Scientist: The target is a DUF7878 domain-containing protein: MGSARGDQALKFACRNFGAPDLRRRGLTASSAPVAVLLVDIEADLAISDGSRTLWNEERFPVAELARALSLWLRLPDGERGNFTFDSMTYDVLGAVRITASDEGWQVGSVFAADAPIPPVTWESLLPELVDFIEEVRDRVTALGINPDFIPGF

The starting minibinder is: MTPVEQMIKNFILFLLSEATPNFIEDFLADRVRGAEAYFEEDAARRGLTLEEARGTPAGHEYRLAVSALEMFQEMRREEGLSN

The two are predicted to dock like this:
């Protein structure tokens, strides 16, 4: 028997994290353009509610997403608005969306419009977004890359 | 220009703000080779020919990588970009 949906935290999980073009070209963190870092750093990204995977995508630009989320979270509360991932290399606007509603915050994707995730509270969502951003920064650091292009908390 | 073409152009302009045209062309060519290899491996895992797999995410990614390289090469020809 599952718990009430409003009680479950969303999870952003990365698998197969890497930077394949940087490795092939012998680039270092100090020599790689930010545009290269944003498009080369990839992982298999999954979003789940603890009971099931709600959305997943292979070789997703997770550094670009993390940077976009970090910049969005740094906006003042009255100016933040909704989040729509606008990628330089992922040609569908809204592969990740976070929108306010009367019932809370809806995390979704244009790829999964038929099975929307029930809204969650900001109190439960914010820590997961921060955890995702910090996980990506840690993984970037483990690759030998300075994570500063993704602002931290 | 289509929205996809504008996205690719914006990416190329960002690269040009940080790197030389020779570096960018080499980088984009490497991405085409990597995307092609992945597309071939993914099609094989699915039991598909490349033609049958064209519409998969891997096939789409490969075509985007090709489009970016081709757009940059055309920009170099038209604008005389040099290293």
């Amino acid at each position: 028997m599952g718990s009430a949906r409003g009680d479950q935290a969303l999870k952003f999980a990365c698998r197969n994290f890497g930077a394949p073009d940087l490795r092939r070209r012998g680039l270092t963190a100090s020599s790689a353009p930010v545009a290269v870092l944003l498009v080369d750093i990839e992982a298999d990204l999954a979003i789940s509610d603890g009971s099931r995977t709600l959305w997943n995508e292979e070789r997703f630009p997770v550094a670009e997403l993390a940077r976009a989320l970090s910049l969005w979270l740094r906006l003042p509360d009255g100016e933040r608005g909704n989040f729509t991932f606008d990628s330089m290399t992922y040609d569908v606007l809204g592969a990740v969306r976070i929108t306010a509603s009367d019932e809370g915050w809806q995390v979704g994707s244009v790829f999964a419009a038929d099975a929307p995730i029930p809204p969650v509270t900001w109190e439960s969502l914010l820590p997961e977004l921060v955890d995702f951003i910090e996980e990506v920064r840690d993984r970037v650091t483990a690759l030998g890359i300075n994570p500063d292009f993704i602002p931290g908390f | 220009m289509t929205p996809v073409e504008q996205m690719i152009k914006n990416f190329i302009l960002f690269l040009l703000s940080e790197a030389t045209p020779n570096f960018i062309e080499d980088f984009l060519a490497d991405r085409v080779r990597g995307a092609e290899a992945y597309f071939e491996e993914d099609a094989a895992r699915r039991g598909l020919t490349l033609e049958e797999a064209r519409g998969t995410p891997a096939g789409h990614e490969y075509r985007l990588a090709v489009s970016a390289l081709e757009m940059f090469q055309e920009m170099r020809r038209e604008e005389g970009l040099s290293n």

All structures and outcomes here are computer predictions, reflecting a model's assessment of the interface rather than measurements.

What happens with F27S and G34E, both in the binder's second helix?

Colleague: They are predicted to impair binding severely. Binder F27 lies against target D21, R25, V36 and V39, while G34 only grazes target R24. The mutant has no reliable pose. Serine gives up a broad packing surface and glutamate adds bulk and charge, so either could be responsible.

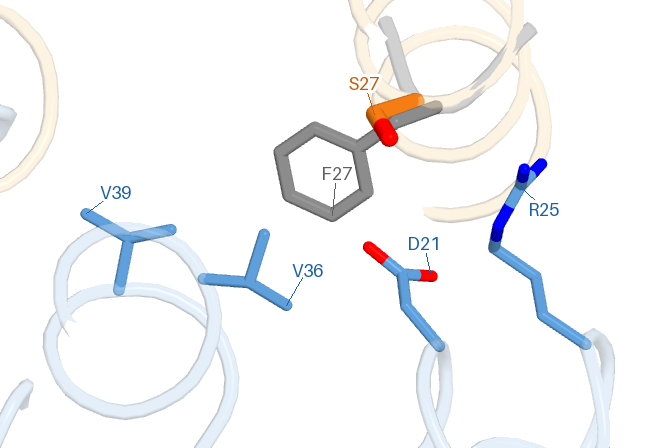
F27S overlaid on the earlier pose, with the old side chain gray, the new one orange, and target D21, R25, V36 and V39 blue. Only one of the repeated predictions is pictured each time, with dashes for its possible hydrogen bonds; only those that persist from model to model count as bonds in the text.

Scientist: What about L15I in the first helix with E61D in the third?

Colleague: This pair is also predicted to impair binding greatly, leaving the binder's placement uncertain. Binder L15 touches target A35, and E61 forms a salt bridge with target R59. Both changes preserve chemical character, but altered branching or a shorter reach may spoil the fit.

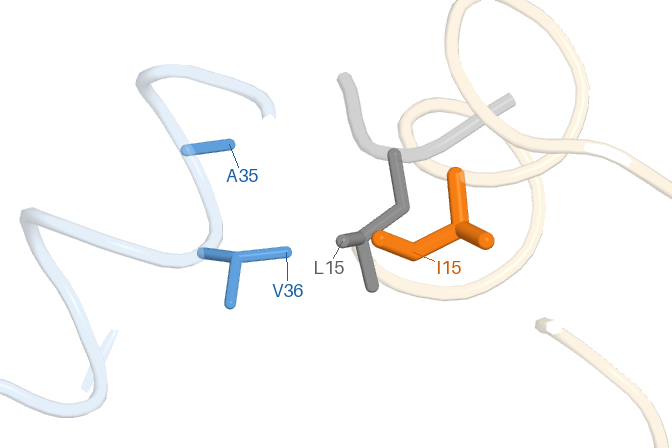
L15I beside target A35 and V36.

Scientist: And D30P, in the second helix?

Colleague: Predicted binding is badly impaired. Binder D30 pairs with the positive charge of target R25. Proline removes the acid and tends to disrupt helices, either of which could explain why no dependable pose emerges.

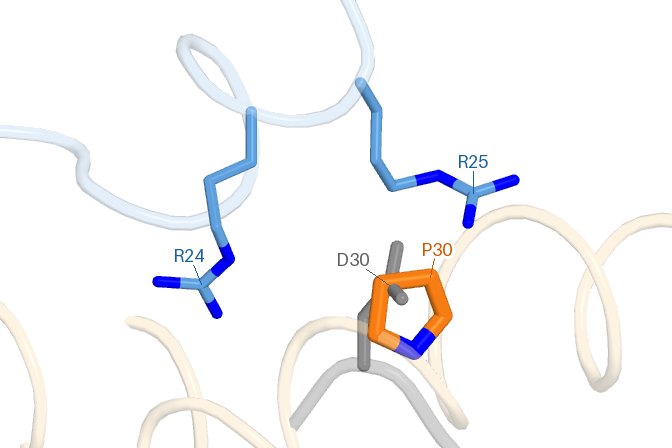
D30P overlaid on the earlier pose, with target R24 and R25.

Scientist: How do K9E and L64N fare?

Colleague: They are predicted to improve binding, so this mutant becomes the template, the design that further changes build on and are compared with. In the binder's third helix, L64 rests against target D91, whereas N64 hydrogen-bonds to it, although binder H60 loses its own contact there. An amide plausibly suits an acidic neighbour better than leucine does. Position 9, in the first helix, has no persistent target contact either way, but neither change can take sole credit.

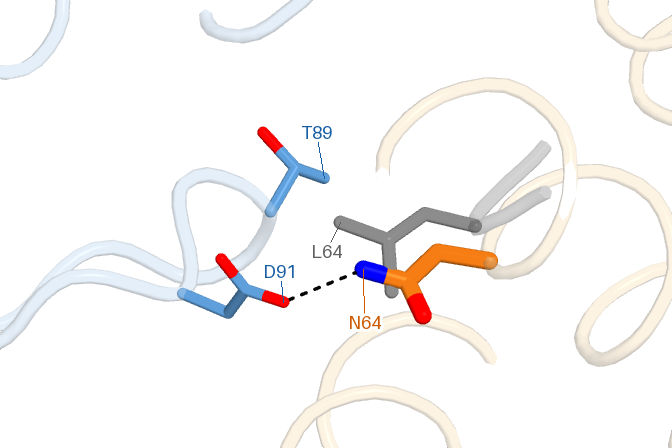
L64N with target T89 and D91.

Scientist: What does F11W do in the first helix?

Colleague: It is predicted to impair binding. Binder F11 sits among target A35, V39, M88 and T89. Tryptophan keeps most of that packing and hydrogen-bonds to the A35 backbone, but binder F23 loses target V36, and binder D30 loses its salt bridge to target R25. The larger ring may displace the neighbouring helix.

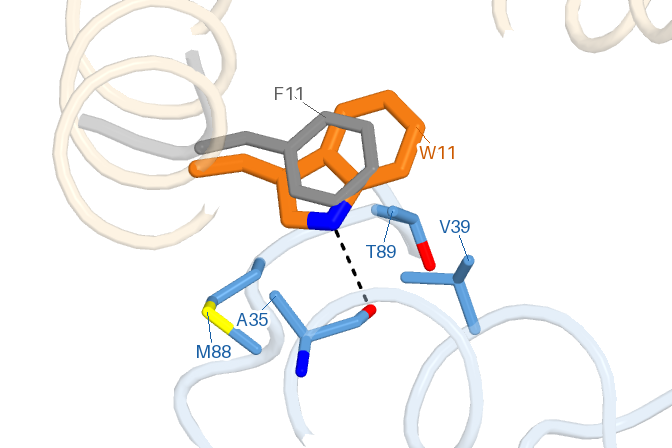
F11W among target A35, V39, M88 and T89.

Scientist: Suppose the second helix carries F27W and R45N?

Colleague: Expect a large impairment of binding. The binder's ring at 27 shifts from target R25 and V36 to V36 and V39, while position 45 loses a glancing contact with target E58. Ring size or the lost positive charge could matter, but their effects aren't separated.

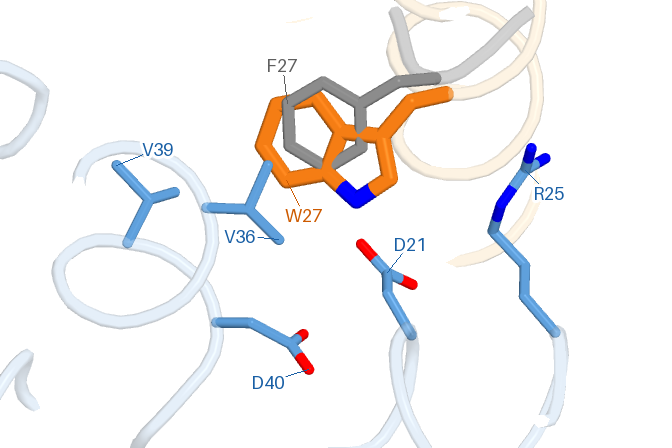
F27W with target D21, R25, V36, V39 and D40.

Scientist: And A19Y together with D30W?

Colleague: They are predicted to impair binding heavily, with no trustworthy pose. Binder A19, in a loop, just brushes target P33, while D30 forms salt bridges with target R24 and R25 in this template. Tryptophan cannot replace that charge pairing, and tyrosine may crowd the loop.

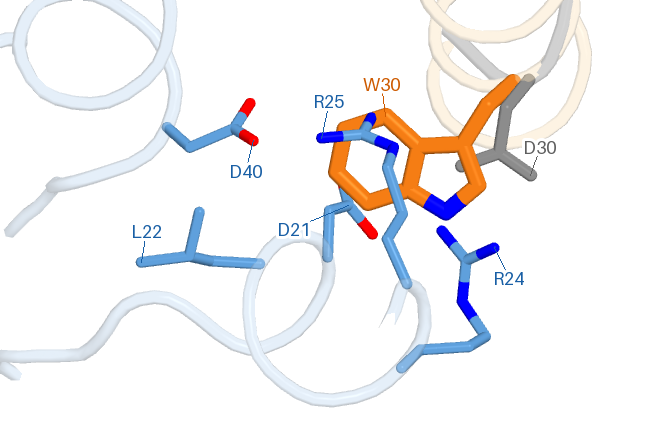
D30W overlaid on the earlier pose, near target D21, R24, R25 and D40.

Scientist: What comes of F11Q?

Colleague: Predicted binding is essentially unchanged, and the template stays. Of the ring's target partners, glutamine keeps only M88. Meanwhile binder V4 gains target D91, and binder M7 moves from target M88, T89 and D91 to D86 and L93. That rearrangement may offset the lost packing.

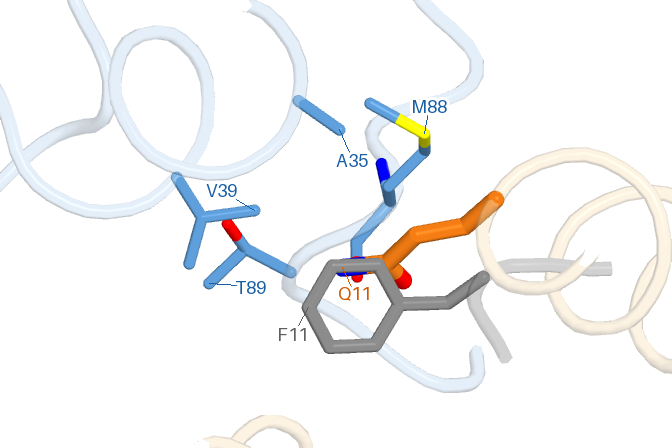
F11Q with target A35, V39, M88 and T89.

Scientist: How about F27E?

Colleague: This change is predicted to improve binding and enters the template. Binder E27 still touches target V36 and turns packing against target R25 into a salt bridge, which may outweigh the nearby negative charge of target D40. The first helix's contacts shift too: binder V4 gains target D91 and L93, while M7 trades target M88, T89 and D91 for D86.

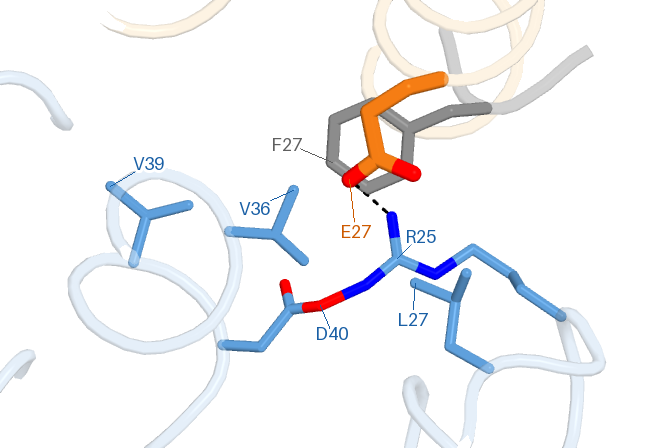
F27E near target R25, V36 and D40.

Scientist: What follows from P3Y and F23N?

Colleague: A steep impairment of binding is predicted. Binder position 3, in the first helix, touches target L93 either way. In the second helix, F23 covers target L27 and P33, but asparagine makes no lasting contact. Binder F14, L15 and E18 also lose contacts with target L38, A35 and V34, respectively. Removing the ring may loosen this nonpolar region, though P3Y could contribute.

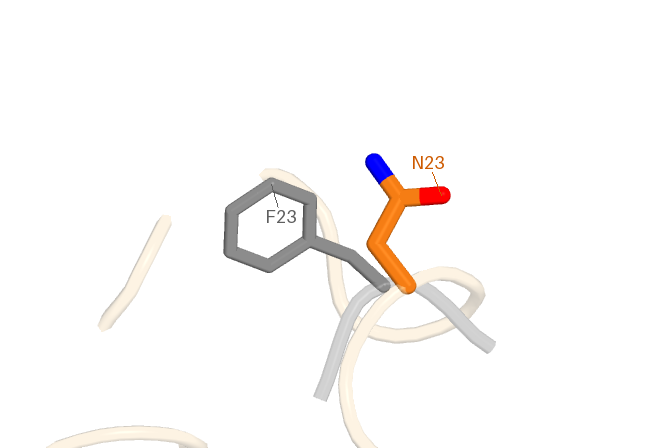
F23N, with the old binder overlaid on the new pose and no target residue close enough to draw.

Scientist: And F11L with R45I?

Colleague: Together they are predicted to impair binding sharply, and the mutant cannot be placed reliably. In the template, binder F11 contacts target A35, V39 and M88, and R45 forms a salt bridge with target E58. Since glutamine is tolerated at 11 in an earlier template, the lost charge is a reasonable suspect, but leucine's shape may also fit poorly.

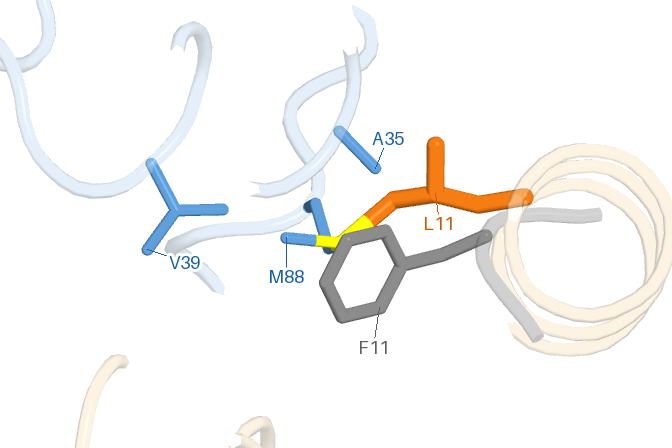
F11L beside target A35, V39 and M88.

Scientist: What about F23L and E27S?

Colleague: Binding is predicted to be impaired. Although hydrophobic, binder L23 fails to keep the ring's contacts with target L27 and P33. Binder S27 hydrogen-bonds to target R25 but gives up the salt bridge and the contact with target V36. Both replacements may be too short.

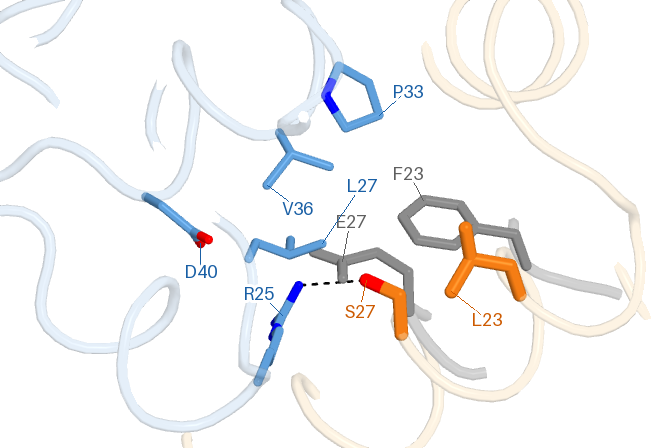
E27S and F23L with target R25, L27, P33, V36 and D40.

Scientist: How does F23M do alongside E61L?

Colleague: That mutant is predicted to impair binding drastically and has no convincing pose. Methionine replaces the binder's flat ring against target L27 and P33 with a flexible chain. Binder E61 lies against target T89 and Y90 and pairs with target R59, a salt bridge leucine cannot make. Either loss might account for it.

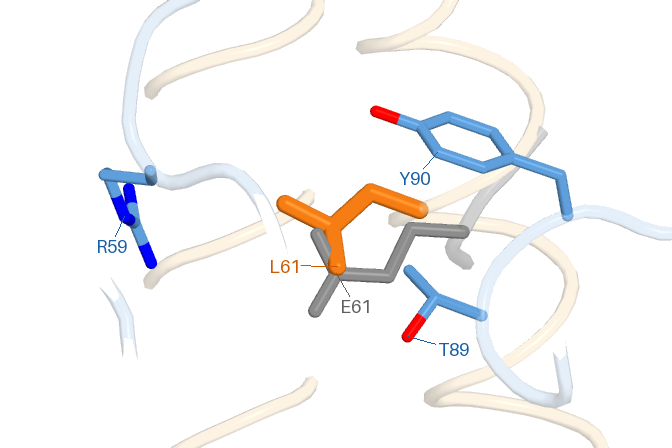
E61L near target R59, T89 and Y90.

Scientist: And M7L, in the first helix?

Colleague: It impairs predicted binding. Both side chains touch target D86, so the local contact doesn't explain it. Further along, binder F14 loses target L38 and E18 loses its hydrogen bond to the target A35 backbone, suggesting that the helix sits differently.

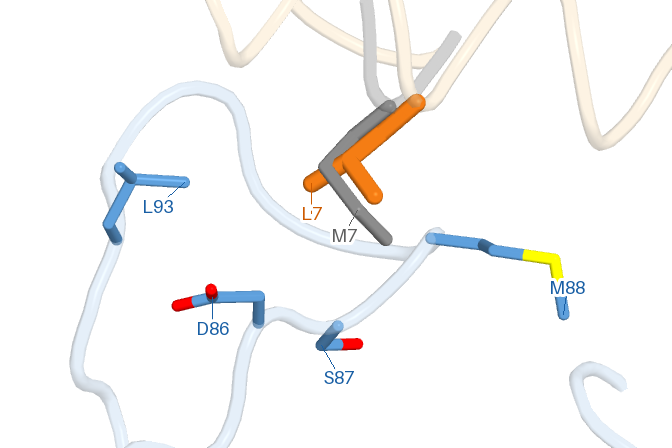
M7L with target D86, S87, M88 and L93.

Scientist: What happens with E27F and E79Y?

Colleague: They are predicted to improve binding, and both join the template. Restored binder F27 lies against target R25, V36 and V39, giving up the salt bridge but removing the like charge near target D40. Binder D30 stops packing against target R25. Position 79, in the binder's third helix, has no stable target contact before or after. Yet E79Y alone distinguishes this mutant from the earlier template that F27E improves on, which suggests it helps in a way the contacts don't explain.

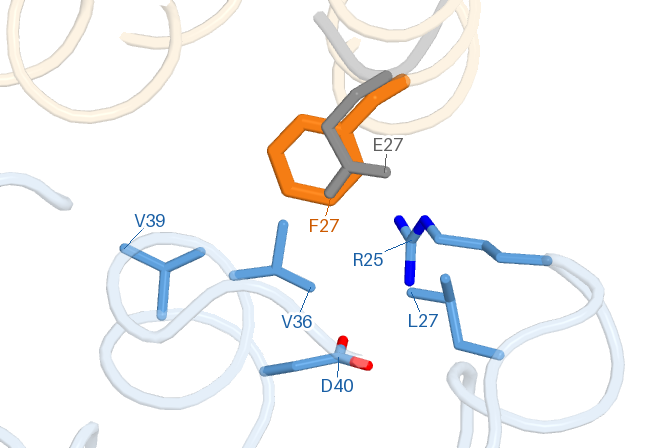
E27F with target R25, V36, V39 and D40.

Scientist: What does F14L do in the first helix?

Colleague: It leaves predicted binding about level and isn't kept. Binder F14 spans target V34, A35 and L38, whereas leucine reaches only A35, and binder E18 loses its hydrogen bond to that residue's backbone. A smaller hydrophobic side chain apparently suffices.

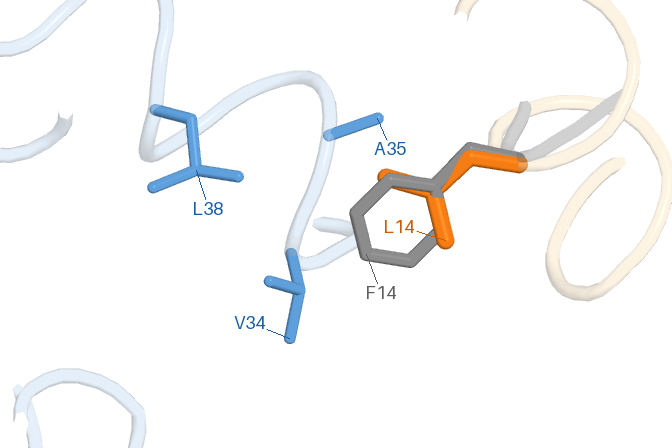
F14L beside target V34, A35 and L38.

Scientist: And H60R, in the third helix?

Colleague: The prediction is a major impairment of binding. In this template, binder H60 nestles against target Y90, V92 and F111 and hydrogen-bonds to target D91 through both side chain and backbone. Arginine yields no reliable pose. Its charge might suit the aspartate, but its length probably fits poorly where a compact ring sits.

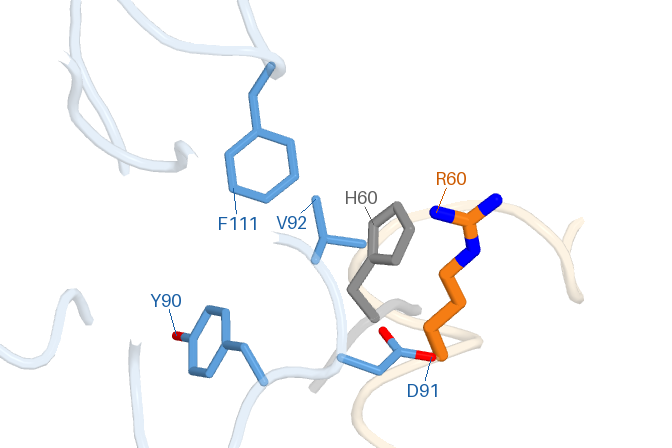
H60R among target Y90, D91, V92 and F111.

Scientist: How does F11Y fare?

Colleague: It is predicted to impair binding strongly. Tyrosine keeps target A35, V39 and M88, adds T89, and hydrogen-bonds to the A35 backbone. However, binder M7 shifts from target D86 to M88, T89 and D91, while binder V4 and P57 lose target L93 and F111, respectively. As with tryptophan, accommodating something larger than phenylalanine may cost more elsewhere than a hydrogen bond repays.

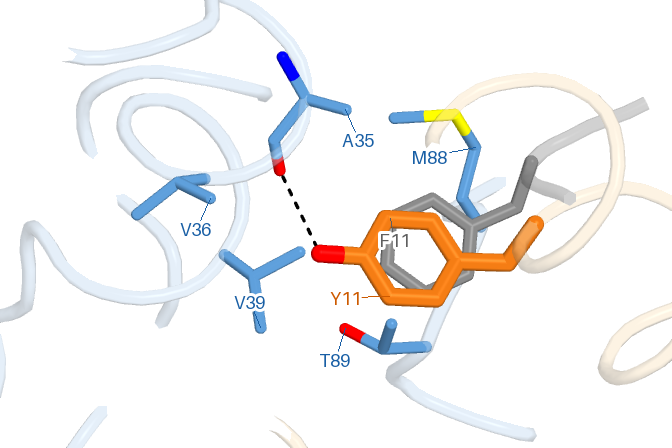
F11Y with target A35, V36, V39, M88 and T89.

Scientist: What about E9V with N64G?

Colleague: Little difference in binding is predicted, so the template stands. Binder position 9 still lacks a lasting contact. Binder N64 hydrogen-bonds to the backbone of target M88 and T89 and lies against T89, Y90 and D91, which glycine only skims. Binder M7 gains target S87 and L93, perhaps compensating. The amide seems dispensable, at least alongside E9V.

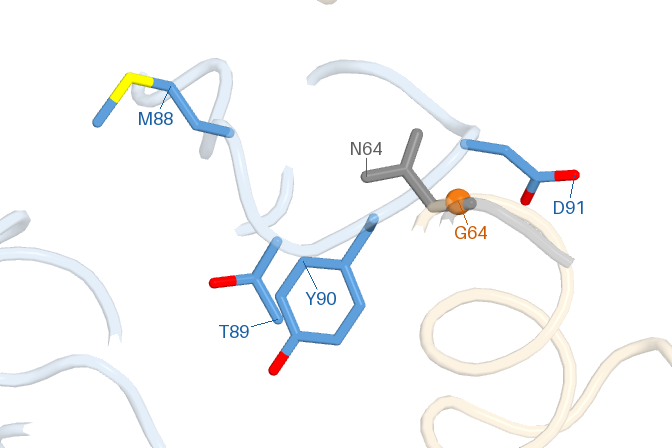
N64G near target M88, T89, Y90 and D91.

Scientist: Which design comes out best overall?

Colleague: The one carrying K9E, L64N and E79Y, with position 27 back at phenylalanine. It has a confidently modelled interface and is predicted to bind far better than the starting design. Its sequence is: MTPVEQMIENFILFLLSEATPNFIEDFLADRVRGAEAYFEEDAARRGLTLEEARGTPAGHEYRNAVSALEMFQEMRREYGLSN

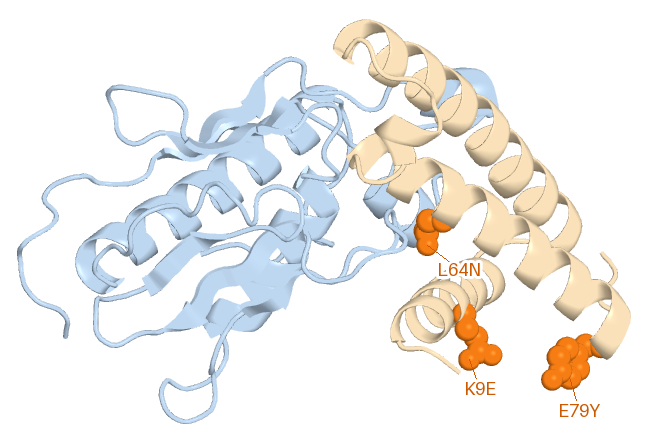
The final complex, with the target pale blue, the binder pale orange, and side chains that differ from the start as orange spheres.

Scientist: So what does this target want from a binder?

Colleague: The predictions favor hydrophobic cover for the target's P33 to V39 stretch, supplied by binder F11, F14, L15, F23 and F27, with E18 hydrogen-bonding to the target backbone. Binder position 11 accepts phenylalanine or glutamine, 14 tolerates leucine, and 27 can meet target R25 with either phenylalanine or glutamate. Phenylalanine appears preferred at 23, though every replacement there comes with another change.

Around that patch, they favor complementary charges: binder D30 against target R24 and R25, binder E61 against target R59, and binder R45 against target E58, with support mostly from paired changes. Near target D91, they favor histidine at binder position 60 and possibly asparagine or glycine over leucine at 64. Binder Y79 is favored without a clear interface role.

The changes to avoid, on these predictions, are larger rings at binder position 11, leucine at 7, proline at 30, arginine at 60, and removal of those charge pairs. An extra hydrogen bond offers no assurance of better predicted binding when packing elsewhere is disturbed.